Interviewer: Our target is a bacterial YafQ family toxin from a type II toxin-antitoxin system: MLTPEKSTQFKRDQRKAEKQGKDFAKLRDVIKLLLEEKPLPQKCVDHLLSGNWKGYRDCHIENDWVLIYKIDKSQKVLLLQRLGSHAELFG

The starting binder is an antibody Fv: VH: EVQLVQSGAEVKKPGESLKISCKGSGYNFATSFMGWVRQMPGKGLEWMGIISPARRYIRYSPSFQGQVTISADKSITTAYLQWSSLKASDTAMYYCARDDPNTNSLYFDLWGQGTLVTVSS VL: DIVMTQTPLSSPVTLGQPASISCRSSQSSEETRRKTYVSWLQQRPGQPPRLLIYENSKRASGVPDRFSGSGAGTDFTLKISRVEAEDVGVYYCMQFIDIEFTFGGGTKVEIK

Predicted structure:
């Protein structure tokens, strides 16, 4: 089981999502699967990023709500980097 | 009552543009995935790409990246497949297909009737 | 790149006899966090594809129970227990993995 770590920006993103009324049960379900290194649902369209986000992964929690994360297998860490809409994260 | 209705057959010349459509009805179009599939005459099925409007997500097959444009208009529940300059090798049957909204897996459970595109040189 | 290989390419069958179609994926999801799922499509002559089987073995709505799917990992099978005239057509396996759809090359089922 991985150890979760939240970036400073993820903590801000999380507070913003709370004010937006996002469904945090869905986020917790995805994070639980990642921590347990279990398969994500196919509709999360989990994939590697490139460019400025090389080494990170993107998965879709729900409609236009994206988690950017990284797994450090040597340290057994799940780094939660960003959380937000496509425009907020890539725009 | 759940339907995918595609636009009619097209006869075009090389170099012309084309935009074909697939209208989904009876289900939540915006939150679903819609795929486009090519079938060349006498050949098998080829995945071209997929779109989910609510997720703001589009993915092209590597073979079709830069060859076509996939788009959607949520307000009229319609997905589009578009060429800027047709080639004779684009002659094929084109299908739209939606994902099954009742599962977390991705597979095409409902298919349109197909749009035959003929490009004659 | 993932390749799905179907065998046989053509399956001529006597009416009422079984047919068996195999699909092999060039990749397994053993090293990934994803389960391997295969779907099966039927395309009757002159018609669009129709879903028969999803998630390896589940029958789609309205599909007769003479159709069954099985398999795991990289090897999957579609069986028709008793082929009927309406079963003539081309059958395709399909997989979604690494955010791409891949189709098998197709198997033509015909009555001899």
């Amino acid at each position: 089981m991985l150890t979760p770590e939240k970036s400073t920006q993820f903590k801000r993103d999380q507070r913003k999502a709370e004010k937006q009324g996002k469904d945090f049960a869905k986020l917790r379900d995805v994070i639980k699967l990642l921590l347990e290194e279990k398969p994500l649902p196919q509709k999360c369209v989990d994939h590697l990023l490139s460019g400025n986000w090389k080494g990170y992964r993107d998965c879709h929690i729900e409609n236009d709500w994206v988690l950017i994360y990284k797994i450090d297998k040597s340290q057994k860490v799940l780094l939660l980097q960003r959380l937000g809409s496509h425009a907020e994260l890539f725009g | 009552e759940v339907q995918l209705v595609q636009s009619g057959a097209e006869v075009k010349k090389p170099g012309e543009s084309l935009k074909i459509s697939c209208k989904g009805s009876g289900y939540n179009f915006a939150t679903s995935f819609m795929g486009w599939v090519r079938q060349m005459p006498g050949k098998g099925l080829e995945w071209m790409g997929i779109i989910s409007p609510a997720r703001r997500y589009i993915r092209y097959s590597p073979s079709f990246q830069g060859q076509v444009t996939i788009s959607a208009d949520k307000s009229i529940t319609t997905a589009y497949l578009q060429w800027s300059s047709l080639k004779a090798s684009d002659t094929a049957m084109y299908y739209c297909a939606r994902d099954d909204p009742n599962t977390n897996s991705l597979y095409f459970d409902l298919w349109g009737q197909g749009t035959l595109v003929t490009v004659s040189s | 790149d993932i390749v799905m290989t179907q065998t046989p390419l053509s399956s001529p069958v006597t009416l009422g006899q079984p047919a068996s179609i195999s699909c092999r994926s060039s990749q397994s999801s053993e090293e990934t966090r994803r389960k391997t799922y295969v779907s099966w499509l039927q395309q009757r002559p002159g018609q669009p594809p129709r879903l028969l089987i999803y998630e390896n073995s589940k029958r789609a709505s309205g599909v007769p129970d003479r159709f069954s799917g099985s398999g795991a990992g990289t090897d999957f099978t579609l069986k028709i227990s008793r082929v009927e005239a309406e079963d003539v057509g081309v059958y395709y396996c399909m997989q979604f993995i690494d955010i791409e759809f891949t189709f098998g090359g197709g198997t033509k089922v015909e009555i001899k």

How does it sit?

Designer: Everything I say about structures and binding comes from computation, not measurement. Numbering is sequential along each chain; binder residues carry VH or VL, and the rest are the target's.

VH CDR3 grips Q42 and K43 through backbone hydrogen bonds and a salt bridge. VH F33, VH Y57 and VL I99 gather around V45, while VH CDR2 meets N63 and D64.

Interviewer: VL R34 grazes P39 and L40. Is binding better after VL R34G, or not?

Designer: Not better; it is predicted to be about unchanged. Glycine still brushes P39, so the arginine probably adds little.

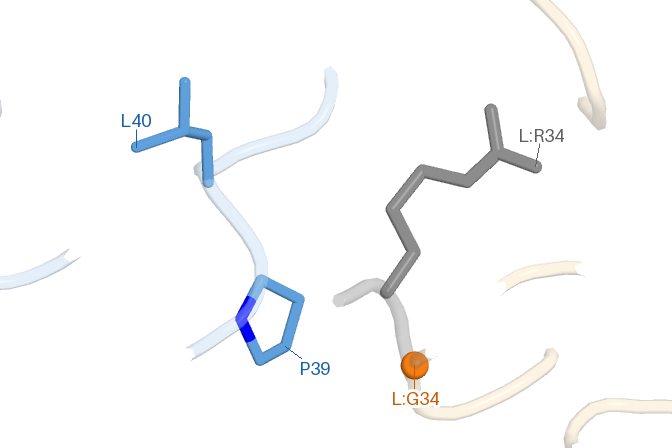
VL R34G near P39 and L40, with the old side chain gray, the new one orange and target residues blue. Dashes in these pictures mark polar contacts in a single prediction; the text goes by what most predictions agree on, which may be fewer bonds.

Interviewer: VH L106 rests against Q42 and K43, with a backbone hydrogen bond to Q42. VL R33, near R57, salt-bridges D46 and hydrogen-bonds Y69. Claim: VH L106H/VL R33D binds better than the parent, our best design so far. Agree or disagree?

Designer: Disagree; predicted binding is far worse, with no reliable pose. Aspartate might repel D46 and histidine might pack poorly, but this candidate cannot separate the two.

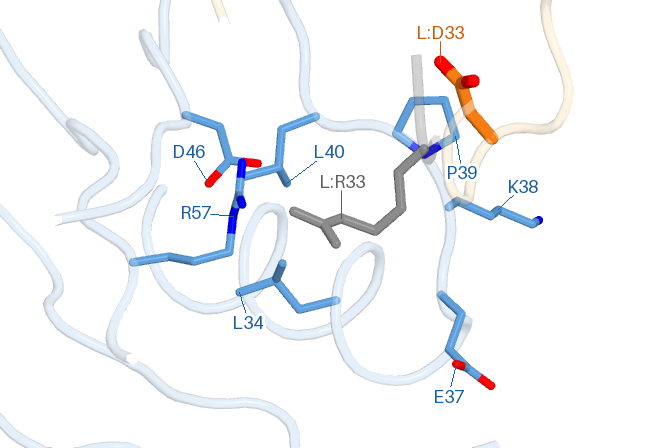
VL R33D, with target residues including P39, D46 and R57.

Interviewer: VH R55 lies against N63. Would VH R55T help or hurt the interaction?

Designer: Hurt, and badly, in the prediction. No convincing pose emerges. Threonine may be too short to replace arginine's packing.

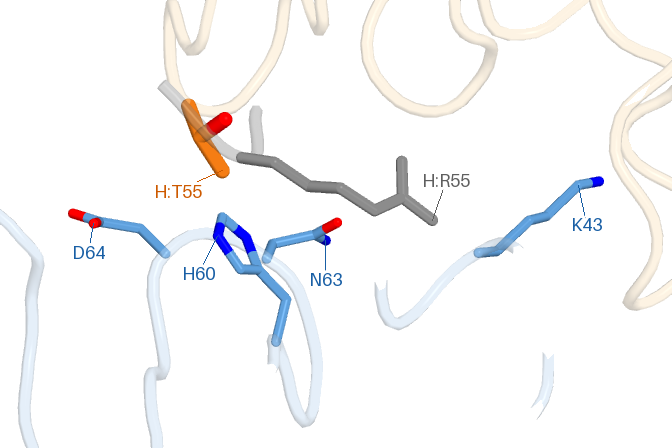
VH R55T laid onto the parent's pose, with K43, H60, N63 and D64.

Interviewer: VH D99 forms the salt bridge with K43. What does VH D99S do to binding?

Designer: It weakens predicted binding and leaves the pose uncertain. Neutral serine cannot balance the lysine's positive charge, which probably explains the loss.

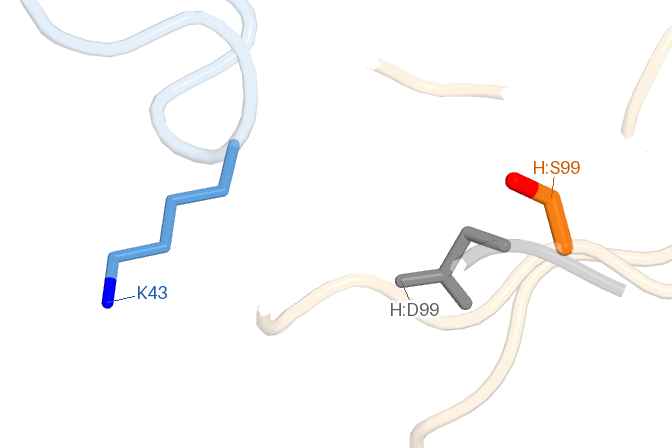
VH D99S beside K43.

Interviewer: Could VH L106T, replacing the leucine against Q42 and K43, weaken the interaction?

Designer: Yes, it is predicted to weaken it greatly, and the binder cannot be placed reliably. Threonine is shorter and more polar, so it may cover those side chains poorly.

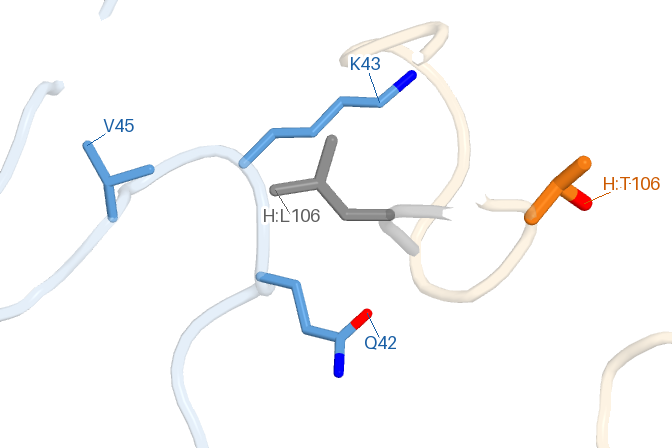
VH L106T laid onto the parent's pose, with Q42, K43 and V45.

Interviewer: VH A54 touches N63 and shares a backbone hydrogen bond with D64. Is binding better after VH A54G, or not?

Designer: Not better; the prediction is about level. Glycine loses the N63 packing but keeps the backbone bond, suggesting the methyl group is dispensable.

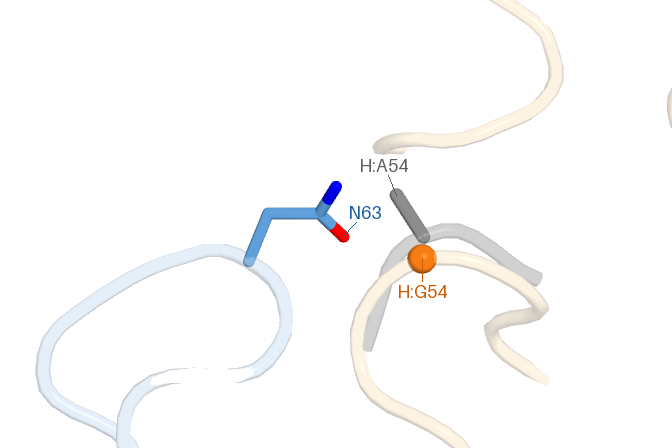
VH A54G beside N63.

Interviewer: VH Y57 sits against V45 and H60. Claim: VH Y57F binds better than the parent. Agree or disagree?

Designer: Agree, it is predicted to bind far better, and it becomes the parent. Phenylalanine keeps the V45 contact without H60, and VH D99 now also packs against K43. Removing the hydroxyl plausibly avoids the cost of burying a polar group beside a hydrophobic valine.

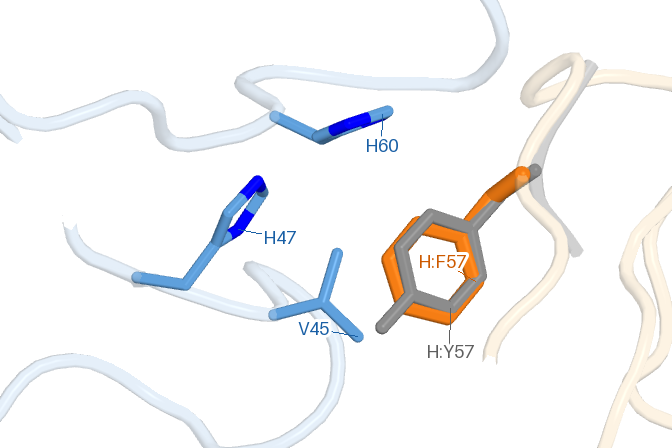
VH Y57F with V45, H47 and H60.

Interviewer: On this new parent, would VH R55T, replacing the arginine against N63, help or hurt?

Designer: Hurt. Predicted binding again falls sharply, with no dependable pose. The improvement near V45 apparently cannot make up for losing this arginine.

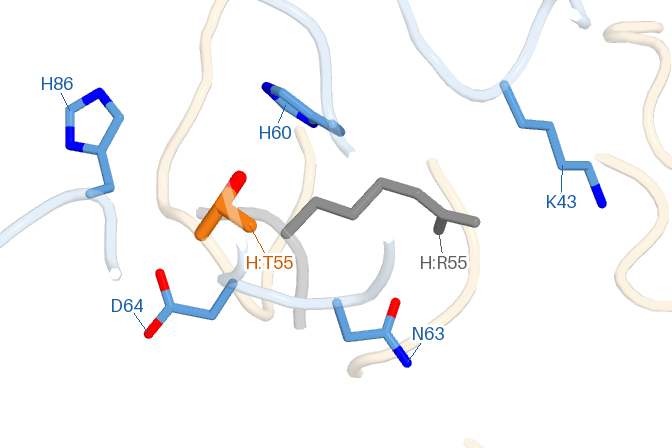
VH R55T with K43, H60, N63, D64 and H86.

Interviewer: VH N104 rests on P41, and its backbone bonds to those of Q42 and K43. What does VH N104D do to binding?

Designer: It strengthens predicted binding and is carried forward. The contacts stay the same, so they don't explain the gain. Aspartate has nearly asparagine's shape, and its negative charge may suit nearby K43.

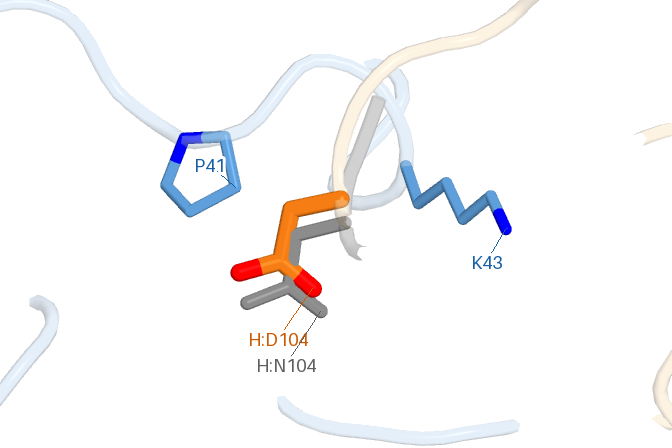
VH N104D beside P41 and K43.

Interviewer: VH F33 presses against K43 and V45. Could VH F33I weaken the interaction?

Designer: Yes, a large loss is predicted. Isoleucine only skims V45. Being hydrophobic seems insufficient here; the broad ring probably spans both the valine and the lysine's hydrocarbon stem.

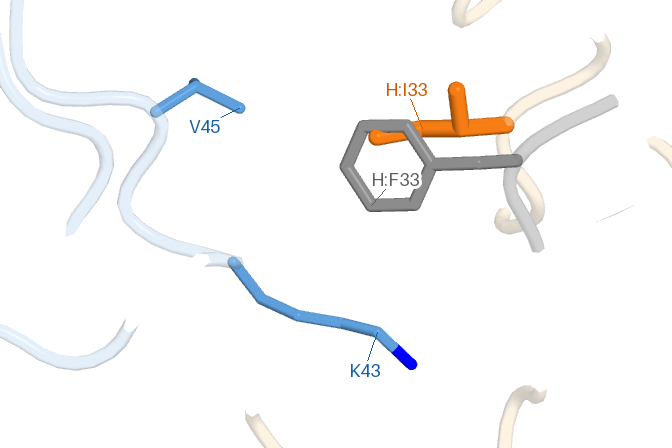
VH F33I with K43 and V45.

Interviewer: VH T31 only brushes N63. Is binding better after VH T31L, or not?

Designer: Not better; it is expected to stay similar. Leucine touches N63 just as lightly, so its extra hydrophobic surface seems to go unused.

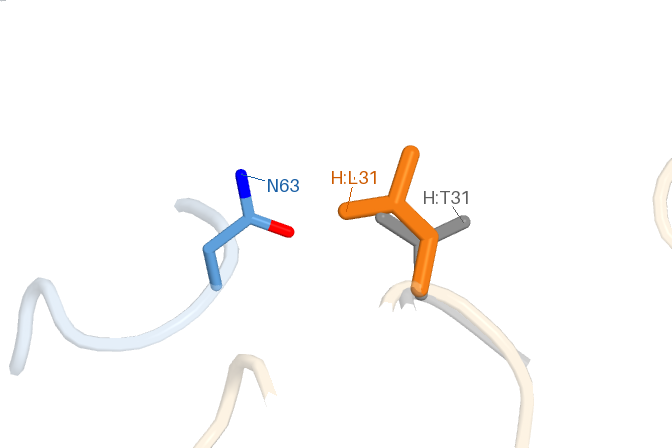
VH T31L near N63.

Interviewer: VH T103 makes a backbone hydrogen bond to K43, while VL E31 has no consistent target contact. Claim: VH T103A/VL E31Y binds better than the parent. Agree or disagree?

Designer: Disagree; it is modelled to bind far worse. Alanine keeps the bond and tyrosine finds no regular partner, so the contacts neither explain the drop nor show which substitution causes it.

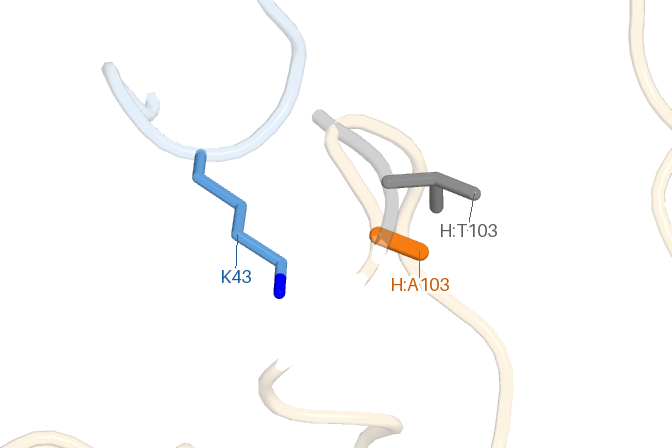
VH T103A beside K43.

Interviewer: VH A54 meets N63 and D64, and VH D99 packs and pairs with K43. Would VH A54G/VH D99G help or hurt?

Designer: Hurt, severely, by prediction, leaving no trustworthy pose. On the starting design, VH A54G alone is tolerated and VH D99S is harmful, so losing the salt bridge is the likelier cause. Two glycines may also loosen the loops.

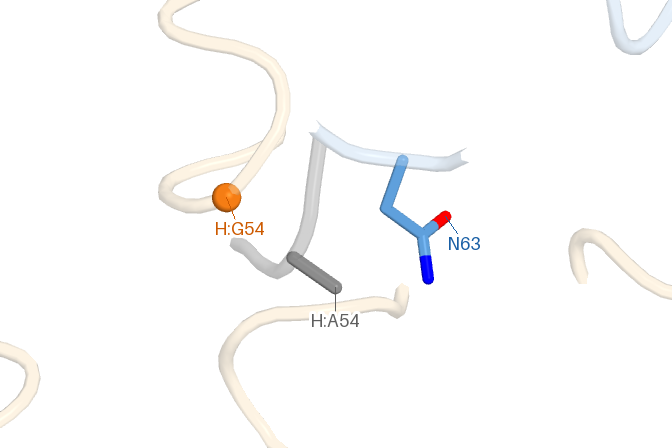
VH A54G near N63.

Interviewer: VH S105 lightly touches Q42 and K43. What does VH S105D do to binding?

Designer: It weakens predicted binding. Aspartate's contacts remain marginal, and VL R34 no longer sits near the like-charged R57, neither of which explains a loss. Apparently, added negative charge near K43 helps only at particular positions.

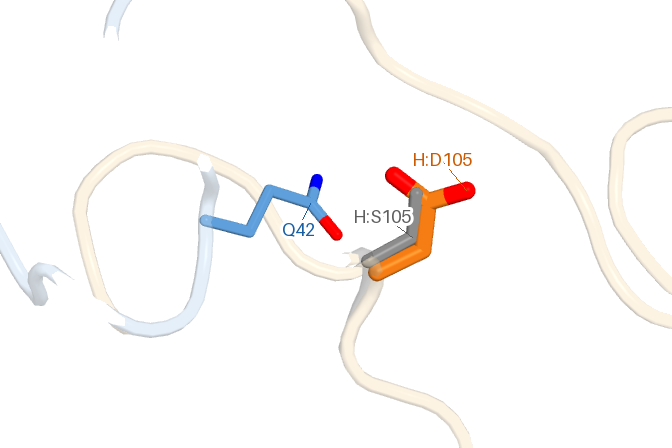
VH S105D beside Q42.

Interviewer: Could VH T103Q weaken the interaction, given that threonine's backbone bond to K43?

Designer: Unlikely; predicted binding stays similar. Glutamine keeps the bond, which needs no particular side chain. That tolerance points toward VL E31Y in the earlier pair, although alanine alone remains untested.

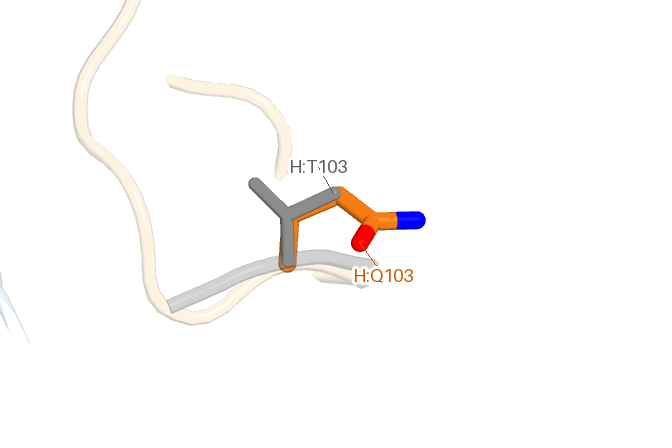
Close-up of VH T103Q.

Interviewer: VH S105 skims Q42 and K43, while VL F96 packs against Q42 and bonds to it through the backbone. Is binding better after VH S105N/VL F96I, or not?

Designer: It is predicted to be far worse. Both new residues pack against Q42, but that backbone bond disappears and VL I99 loses contact with H47. The ring may hold VL CDR3 in position, though either substitution could be responsible.

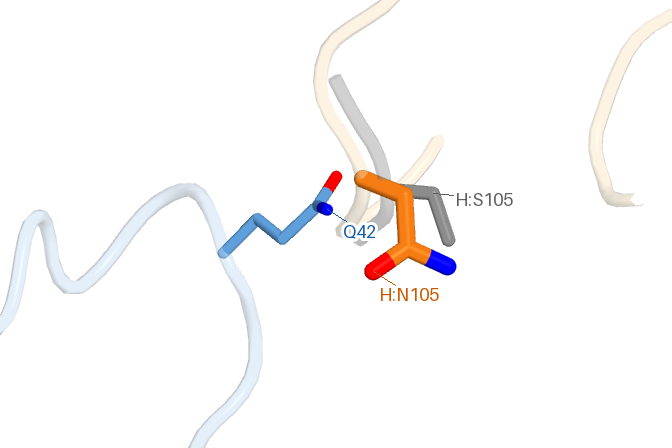
VH S105N beside Q42.

Interviewer: In the parent, VL R34 lies near the positive R57, and VL Y37 grazes Q42. Claim: VL R34Y/VL Y37V is a better binder. Agree or disagree?

Designer: Agree, it binds better in the prediction, and both substitutions are kept. Tyrosine brushes P39, valine brushes Q42, and VL R33 gains packing against R57. Reduced charge repulsion may contribute, but VL R34G removes that charge from the starting design without benefit, so the credit stays with the pair.

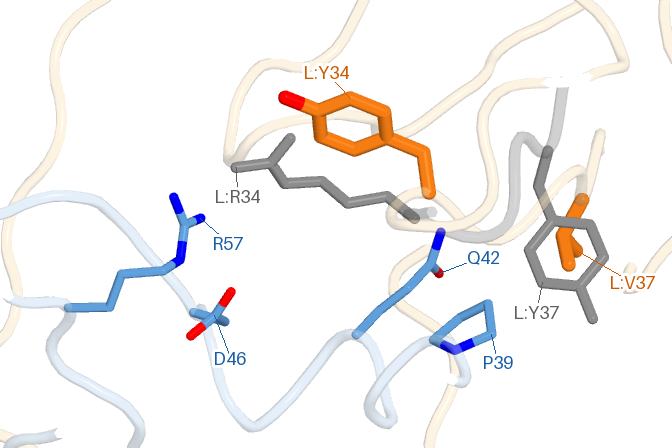
VL R34Y/VL Y37V with P39, Q42, D46 and R57.

Interviewer: VH D100 bonds to K43 through its backbone. Would VH D100I help or hurt?

Designer: Hurt, with a large predicted loss. That bond survives, VH T103 gains a hydrogen bond to K43, and VH S105 packs against Q42. However, VH L106 loses its bond and packing with Q42, and VH R59 loses a hydrogen bond to H47. The branched, nonpolar side chain probably reshapes the loop and shifts the binder.

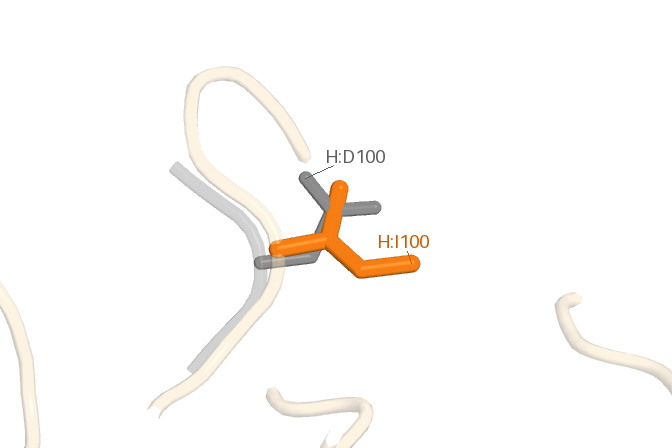
Close-up of VH D100I.

Interviewer: Which candidate ranks best overall?

Designer: The one carrying VH Y57F/VH N104D/VL R34Y/VL Y37V. It is predicted to bind far better than the start, with a confidently modelled interface. Its sequence is: VH: EVQLVQSGAEVKKPGESLKISCKGSGYNFATSFMGWVRQMPGKGLEWMGIISPARRFIRYSPSFQGQVTISADKSITTAYLQWSSLKASDTAMYYCARDDPNTDSLYFDLWGQGTLVTVSS VL: DIVMTQTPLSSPVTLGQPASISCRSSQSSEETRYKTVVSWLQQRPGQPPRLLIYENSKRASGVPDRFSGSGAGTDFTLKISRVEAEDVGVYYCMQFIDIEFTFGGGTKVEIK

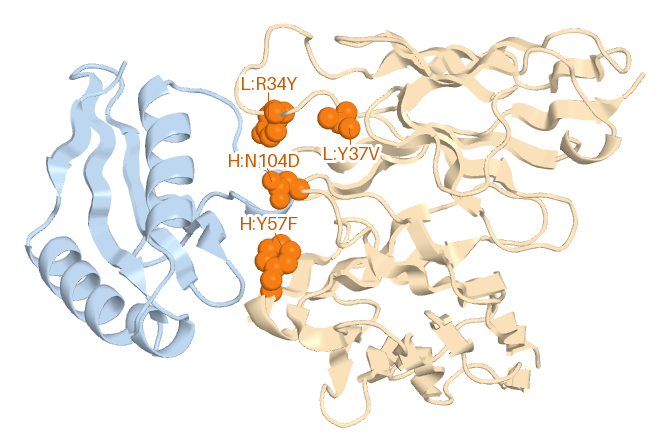
The whole final complex, with the target pale blue, the binder pale orange and side chains that differ from the start as orange spheres.

Interviewer: What does this target want from a binder?

Designer: The predictions favor a close grip on Q42 and K43. That means an acid at VH 99 for the salt bridge, aspartate at VH 100 and VH 104, and leucine at VH 106, with VL F96 also holding Q42. Many of these hydrogen bonds use the backbone, so loop shape probably matters as much as side-chain chemistry.

Around V45, they favor phenylalanine at VH 33 and VH 57, alongside VL I99. Farther out, arginines reach polar partners: VH R55 meets N63, VH R59 meets H47, and VL R33 meets D46 and Y69. VL Y34 and VL V37 are favored together.

The substitutions tried singly at VH 31, VH 54 and VH 103 make little difference. The predictions argue against shortening VH R55 or VH L106, neutralizing VH D99, removing the ring at VH 33, restoring the hydroxyl at VH 57, or placing isoleucine at VH 100 or aspartate at VH 105.